# Side-chain changes in a minibinder against a MarR family regulator

The target was a MarR family transcriptional regulator from Negativicutes, possibly a single domain of it.

Target sequence: MVEQRKEMLESFFRLSRKSFEAMKQPKKFGTDKLLYSSEIHTLDMIGKHPGITVTELADRQGIFKSALPKVIHKLIQKDLVYRYQETGNKKNILLELTDKGRIAVQHHFEFHETFDNGIMKKINSLTPEEYLFLSDILQELEQYIDHMEQQE

The starting design was a three-helix minibinder of 63 residues that could not be placed on the target with any confidence.

Starting sequence: SDFLYRILVLLNARIAVRAREEGDPELAEEAKKALYHLMSAYYGGEGITEQDAEDYVERVARQ

Here is the predicted structure of the unmutated complex.
């Protein structure tokens, strides 16, 4: 138990370091602009909800929604998102993807669909019972995070 | 939504909380450093501080 717990902790720290190294490298996603993980995931959210308000986007963001204004600013500076207002509604600032922003979202989606790595092979080899167990744990963890963020 | 990022951030914070409760400050600091590095990499360094990581650990501790 103690030795197995130590090995699991070491694996989590190793995974965390590898994720850090992977996320340090911003990517272009088929555009001329380098994008960090927060930027491409914010683009995905805007693409799923064309005309989302800044307030609605902040409400949907998870941890550290205080960083969202800077992320939106960077996306606008990179010509990936634009702001607009509907006629007669001066209070709501709406967000939408530019054509370049749509390219980035499309490439991000295609990267996930066509990426071949050992993790996808292992996930596909799980029994239905193993898959449900893992899926339930991950879903419960996500719901926990969402509830914690909502109480702030 | 970056599910892996959110899970790793949560798990490192929980490890830090548990390590503090068990009197293991070296493990607690290691987990908080991992948490900070993940947050910083996700946002490209801007606006993320070590205090943000500490604040998140404290939020998790109150759960």
């Amino acid at each position: 138990m103690v030795e197995q717990r130590k090995e699991m902790l070491e694996s989590f720290f190793r995974l965390s370091r590898k994720s850090f190294e992977a996320m340090k490298q911003p990517k272009k996603f088929g555009t001329d602009k380098l994008l960090y993980s927060s930027e491409i995931h914010t683009l995905d959210m805007i693409g799923k909800h064309p005309g989302i308000t800044v307030t609605e986007l902040a409400d949907r963001q998870g941890i550290f929604k205080s960083a969202l204004p800077k992320v939106i600013h960077k996306l606008i500076q990179k010509d990936l998102v634009y702001r607009y207002q509907e006629t007669g509604n001066k209070k709501n600032i709406l967000l939408e993807l530019t054509d370049k922003g749509r390219i980035a979202v499309q490439h991000h989606f295609e990267f996930h669909e066509t990426f071949d790595n050992g993790i996808m092979k292992k996930i596909n080899s799980l029994t239905p019972e193993e898959y449900l167990f893992l899926s339930d744990i991950l879903q419960e963890l996500e719901q926990y995070i969402d509830h914690m963020e909502q109480q702030e | 939504s970056d599910f892996l990022y959110r899970i790793l951030v949560l798990l490192n914070a929980r490890i830090a909380v548990r390590a503090r409760e068990e009197g293991d400050p070296e493990l607690a600091e290691e987990a908080k450093k991992a948490l900070y590095h993940l947050m910083s990499a996700y946002y490209g360094g801007e606006g993320i501080t070590e205090q943000d990581a500490e604040d998140y650990v404290e939020r998790v501790a109150r759960q």

All structures and binding outcomes here came from computation, and none from experiment.

## Round 1: Asn12Leu and Tyr56Phe

Asn12Leu in the binder's first helix was paired with Tyr56Phe in its third, where neither old residue had reliable contacts. Predicted affinity rose relative to the start, and the variant became the current lead.

Leu12 lay against target Phe12 and Phe13, and Phe56 against target Ile63 and Phe64. Both put a less polar side chain on a hydrophobic patch, which may have helped, but their contributions could not be separated.

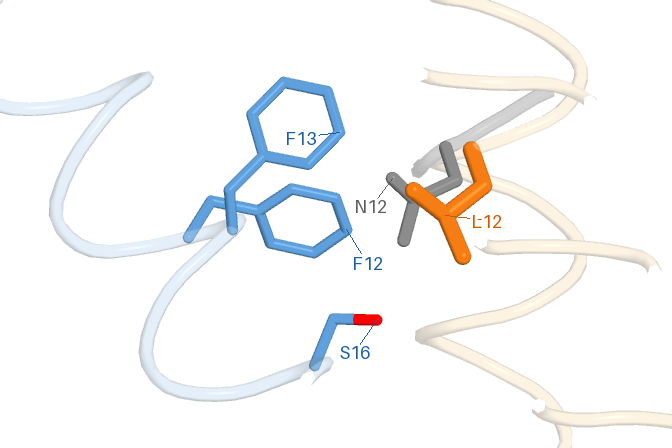
Asn12Leu, with the old side chain in gray, the new one in orange, and target Phe12, Phe13 and Ser16 in blue. In every panel, a dashed line is a polar contact in that particular model; the text goes by what most predictions agree on, which may be fewer bonds.

## Round 2: Phe56Val

Phe56Val removed the binder ring resting on target Ile63 and Phe64. The predicted outcome was a loss of affinity.

Valine only grazed Ile63, and binder Ile7 lost contact with target Leu141. The short side chain probably could not span the patch.

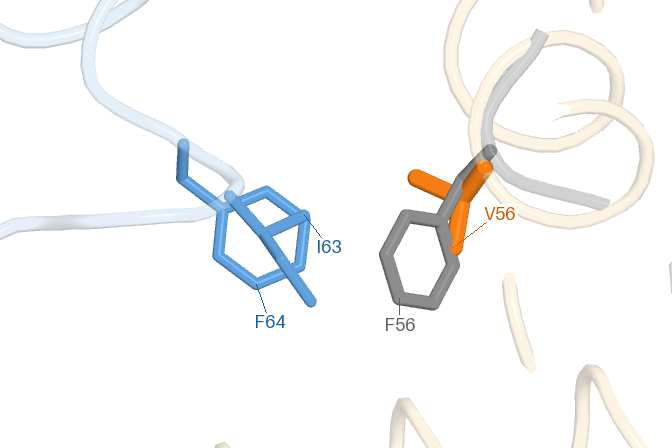
Phe56Val beside target Ile63 and Phe64, with the old binder laid onto the new pose.

## Round 3: Gly44Pro

Gly44Pro changed a binder loop residue that just brushed target Tyr36. In the model, it seemed to hurt binding badly.

No dependable pose remained. Proline restricts the backbone, and the loop may need a conformation more accessible to glycine.

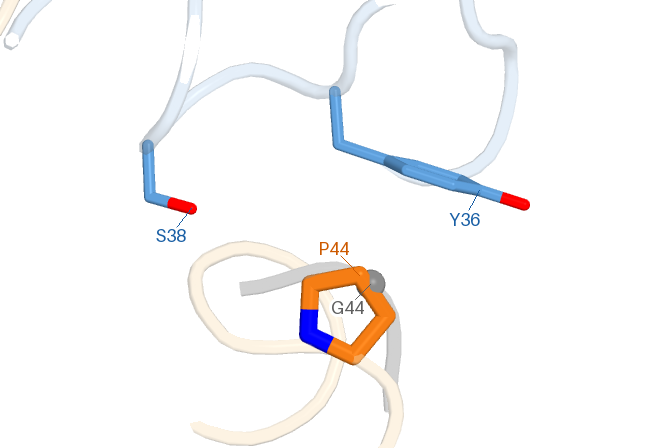
Gly44Pro with target Tyr36 and Ser38.

## Round 4: Gly44Trp

Gly44Trp put a large aromatic group at the same position, beside target Tyr36. On predicted binding, the advantage went to the current lead by a wide margin.

This variant also lacked a reliable placement. With two such different replacements failing, glycine's flexibility or small size probably mattered more than its contact.

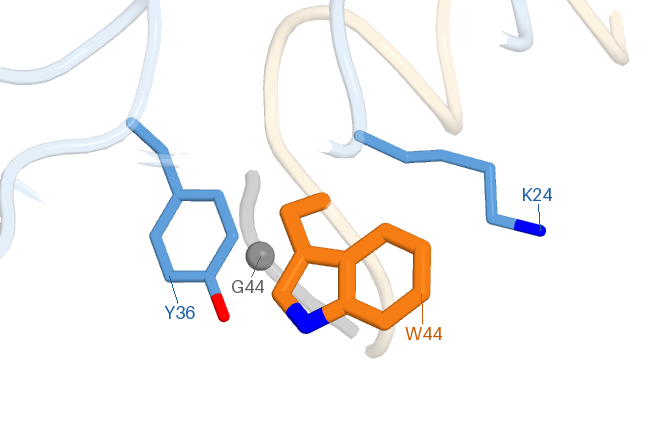
Gly44Trp with target Lys24 and Tyr36.

## Round 5: Leu8Asp

Leu8Asp introduced a charge where the binder's first helix met target Phe12 and Leu15. Computed affinity fell relative to the current lead.

The pose became uncertain. A likely reason is the cost of stripping water from a carboxylate against nonpolar side chains.

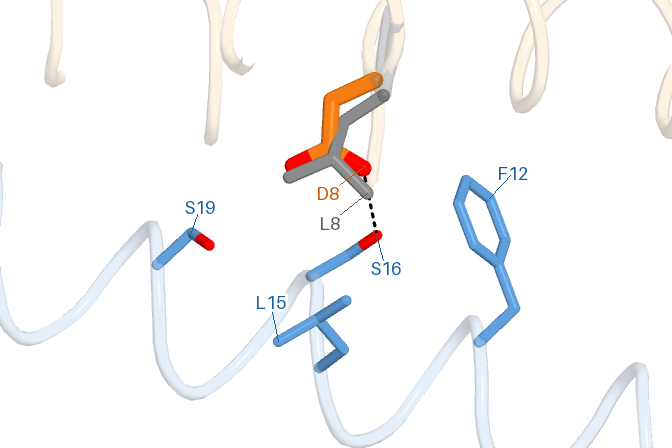
Leu8Asp with target Phe12, Leu15, Ser16 and Ser19.

## Round 6: Tyr42Gln

Tyr42Gln replaced a second-helix residue that sat against target Met23, Ser37 and Ser38 and hydrogen-bonded to Ser38 through its backbone. The prediction was a large loss of affinity.

The binder no longer docked convincingly. Glutamine has the same backbone groups, so the ring's packing may have been what held them in position.

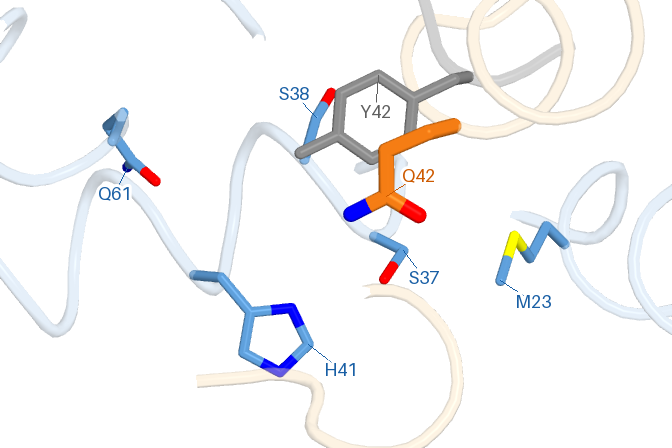
Tyr42Gln with target Met23, Ser37, Ser38 and His41.

## Round 7: Leu12Thr

Leu12Thr shortened the binder side chain facing target Phe12 and Phe13. This appeared to hurt modelled binding severely.

There was no trustworthy pose to inspect. Threonine branches next to the backbone, which suits helices poorly and may have been an awkward shape here.

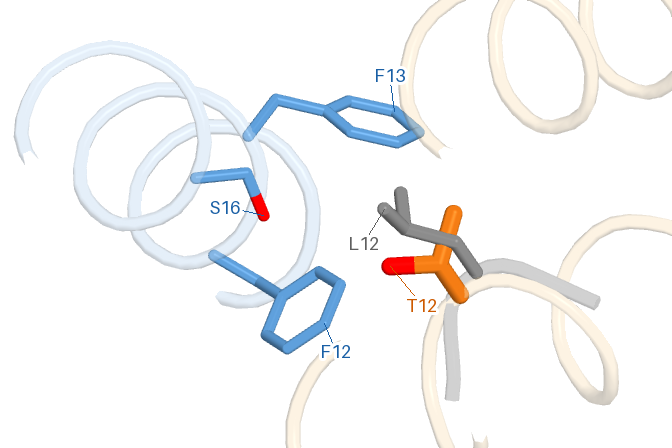
Leu12Thr with target Phe12, Phe13 and Ser16.

## Round 8: Glu30Trp

Glu30Trp exchanged a second-helix glutamate that leaned on target Phe13. The predicted advantage stayed with the current lead.

The variant's placement was uncertain, so contacts could not explain the loss. An aromatic neighbor was apparently not enough to make tryptophan suitable.

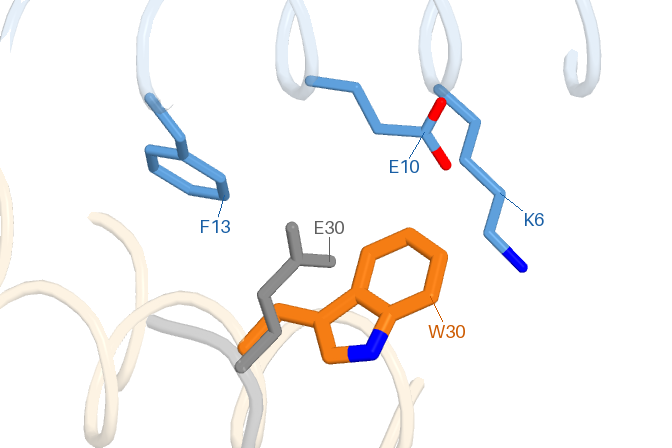
Glu30Trp with target Lys6, Glu10 and Phe13.

## Round 9: Asp2Met and Arg6Lys

Asp2Met and Arg6Lys came together in the binder's first helix. Asp2 had touched target His41, while Arg6 lay against target Ile63 and Ile145 and formed salt bridges with target Asp146 and Glu149. Predicted affinity stayed about level, and neither mutation was kept.

Met2 touched target His41 and Gln61, and binder Tyr42 also reached His41. Lys6 kept the Ile63 contact and hydrogen-bonded to the backbone of target Arg60 and Gln61. These gains may have offset the lost salt bridges.

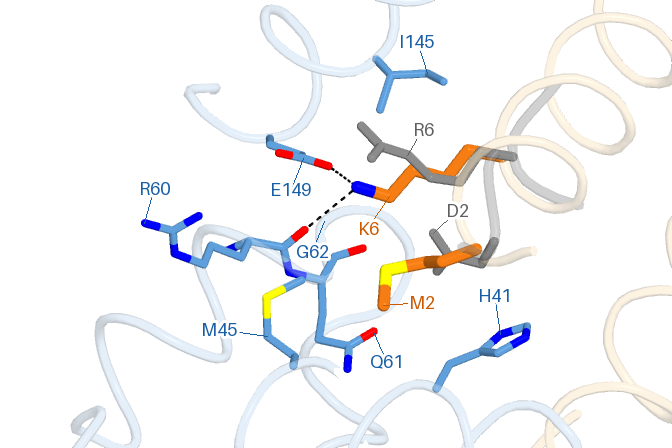
Arg6Lys and Asp2Met with target His41, Arg60, Gln61, Ile145 and Glu149.

## Round 10: Leu12Phe

Leu12Phe enlarged the binder residue lying against target Phe12 and Phe13. The computed result was a steep loss of affinity.

No credible pose emerged. Taken with threonine, this suggested a site sensitive to shape, where a ring was probably too bulky.

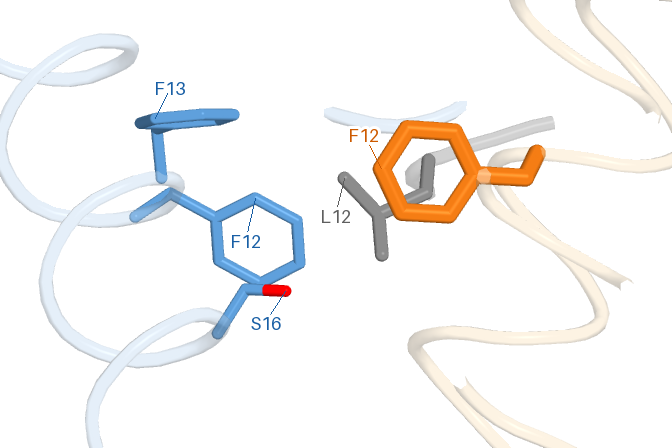
Leu12Phe with target Phe12, Phe13 and Ser16.

## Round 11: Tyr42Phe

Tyr42Phe removed only the hydroxyl from the binder ring contacting target Met23, Ser37 and Ser38. It seemed to hurt predicted binding, though less than glutamine had.

Phe42 kept those contacts and the backbone hydrogen bonds, and added target His41. Binder Asp52 gained target Phe64, while binder Phe3 lost target Leu138. These shifts did not clearly explain the loss, although the hydroxyl may suit this partly polar site.

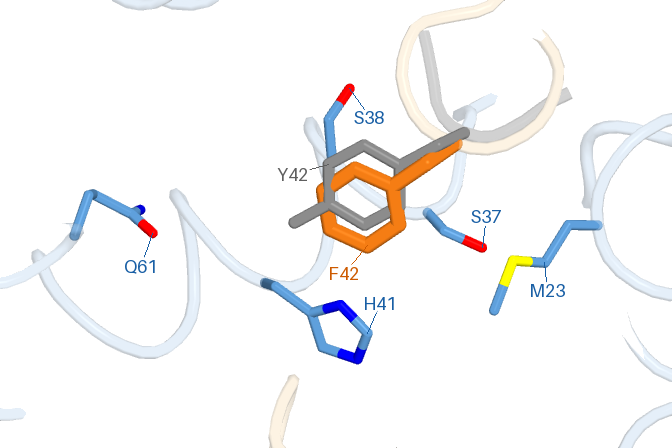
Tyr42Phe with target Met23, Ser37, Ser38 and His41.

## Round 12: Ala34Ile

Ala34Ile extended a second-helix residue that touched only target Phe13. On predicted binding, the advantage went to the variant, which became the current lead.

Ile34 reached target Phe13, Arg17 and Phe20. Binder Ile15 also met Phe13, and binder Glu30 formed a salt bridge with Arg17. The larger side chain probably filled space that alanine had left open.

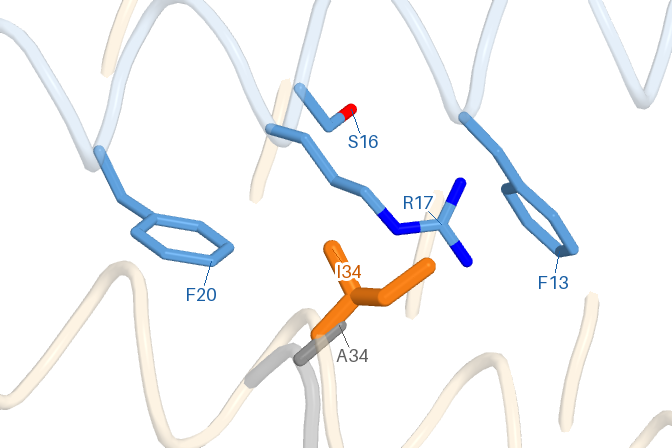
Ala34Ile with target Phe13, Ser16, Arg17 and Phe20.

## Round 13: Ile34Asp

Ile34Asp put an acid in place of the isoleucine contacting target Phe13, Arg17 and Phe20. Expected affinity fell sharply relative to the current lead.

Asp34 made a salt bridge with Arg17 but lost both rings. The charge pair apparently could not repay the lost hydrophobic packing.

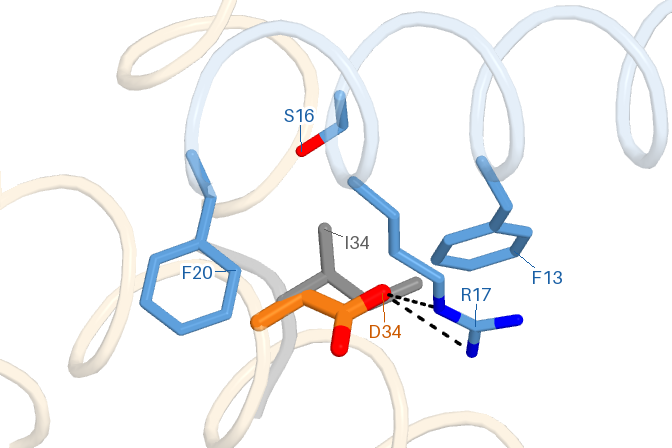
Ile34Asp with target Phe13, Ser16, Arg17 and Phe20.

## Round 14: Glu46Met

Glu46Met replaced a binder loop residue that formed a salt bridge with target Lys74. The predicted outcome was a gain of affinity, and the mutation was carried forward.

Met46 lay against target Lys70, Val71 and Lys74. Lysines have long hydrocarbon stems, and covering these and the valine was plausibly worth more than the salt bridge.

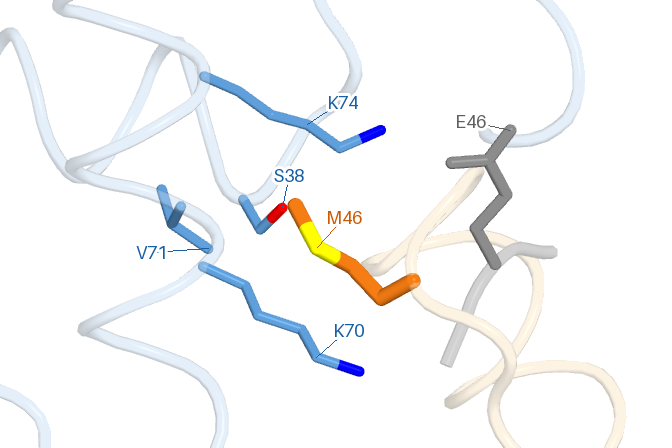
Glu46Met beside target Lys70, Val71 and Lys74, with the old binder laid onto the new pose.

## Round 15: Leu12Asn

Leu12Asn restored the starting residue where the binder's leucine touched target Phe12 and Phe13. It seemed to help modelled binding, and this variant became the current lead.

Asn12 stayed against target Phe12 and hydrogen-bonded to target Ser16, which binder Leu8 now touched too. Binder Ile34 lost contact with target Ser16 and Arg17, and binder Leu38 with target Ser19. Unlike threonine or phenylalanine, asparagine resembles leucine in both size and branching, so it probably fitted while adding a polar interaction. This hinted that Tyr56Phe drove the first round's gain, though the background had since changed.

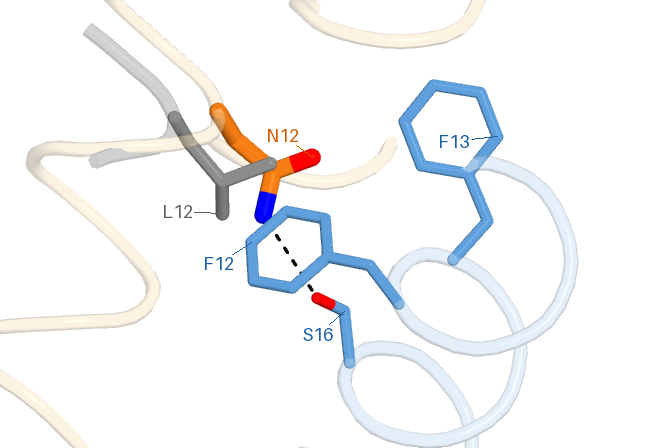
Leu12Asn with target Phe12, Phe13 and Ser16.

## Round 16: Ile7Leu

Ile7Leu moved the branch point of a first-helix side chain resting on target Ile145. Predicted binding was roughly a tie, and the current lead was retained.

Leu7 only skimmed target Leu138, and binder Leu11 lost target Leu141. The contacts did not explain why thinner packing cost so little.

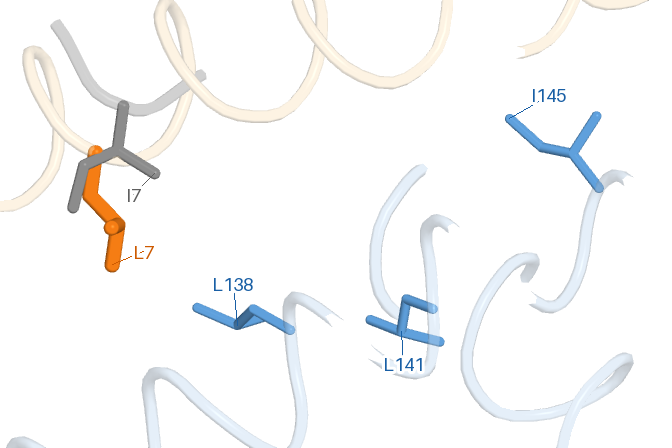
Ile7Leu with target Leu138, Leu141 and Ile145.

## The final design and what the target wants

The best design came from round 15 and ranked far above the start in predicted binding, with a confidently modelled interface. It carried Ala34Ile, Glu46Met and Tyr56Phe.

Final sequence: SDFLYRILVLLNARIAVRAREEGDPELAEEAKKILYHLMSAYYGGMGITEQDAEDFVERVARQ

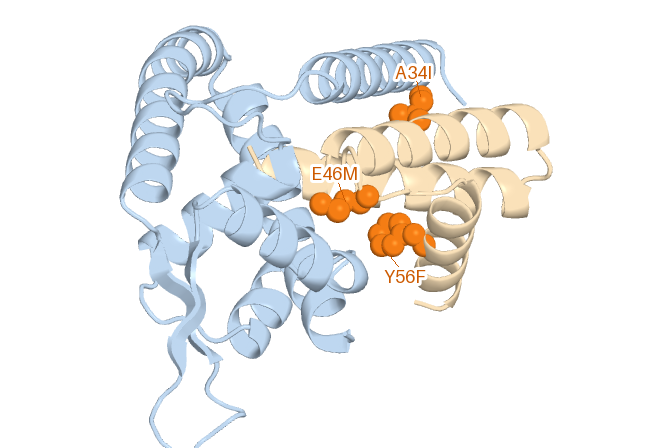
The final complex, with the target in pale blue, the binder in pale orange, and side chains that differ from the start as orange spheres.

The predictions favored well-fitted nonpolar side chains with a few specific polar partners. Along the target helix bearing Phe12, Phe13 and Phe20, they preferred binder Leu8 and Ile34, with binder Asn12 bonding to target Ser16 and binder Glu30 pairing with target Arg17. Around target Met23 and Ser38, they favored binder Tyr42, hydroxyl included, followed by Gly44 in the loop. Binder Met46 suited target Val71 and its neighboring lysines, while binder position 56 did best with phenylalanine, which finally rested on target Ile63 and Met148.

Binder positions 2, 6 and 7 tolerated the mutations tried. Elsewhere in the binder, the predictions argued against aspartate at 8 or 34, threonine or phenylalanine at 12, tryptophan at 30, glutamine or phenylalanine at 42, proline or tryptophan at 44, and valine at 56.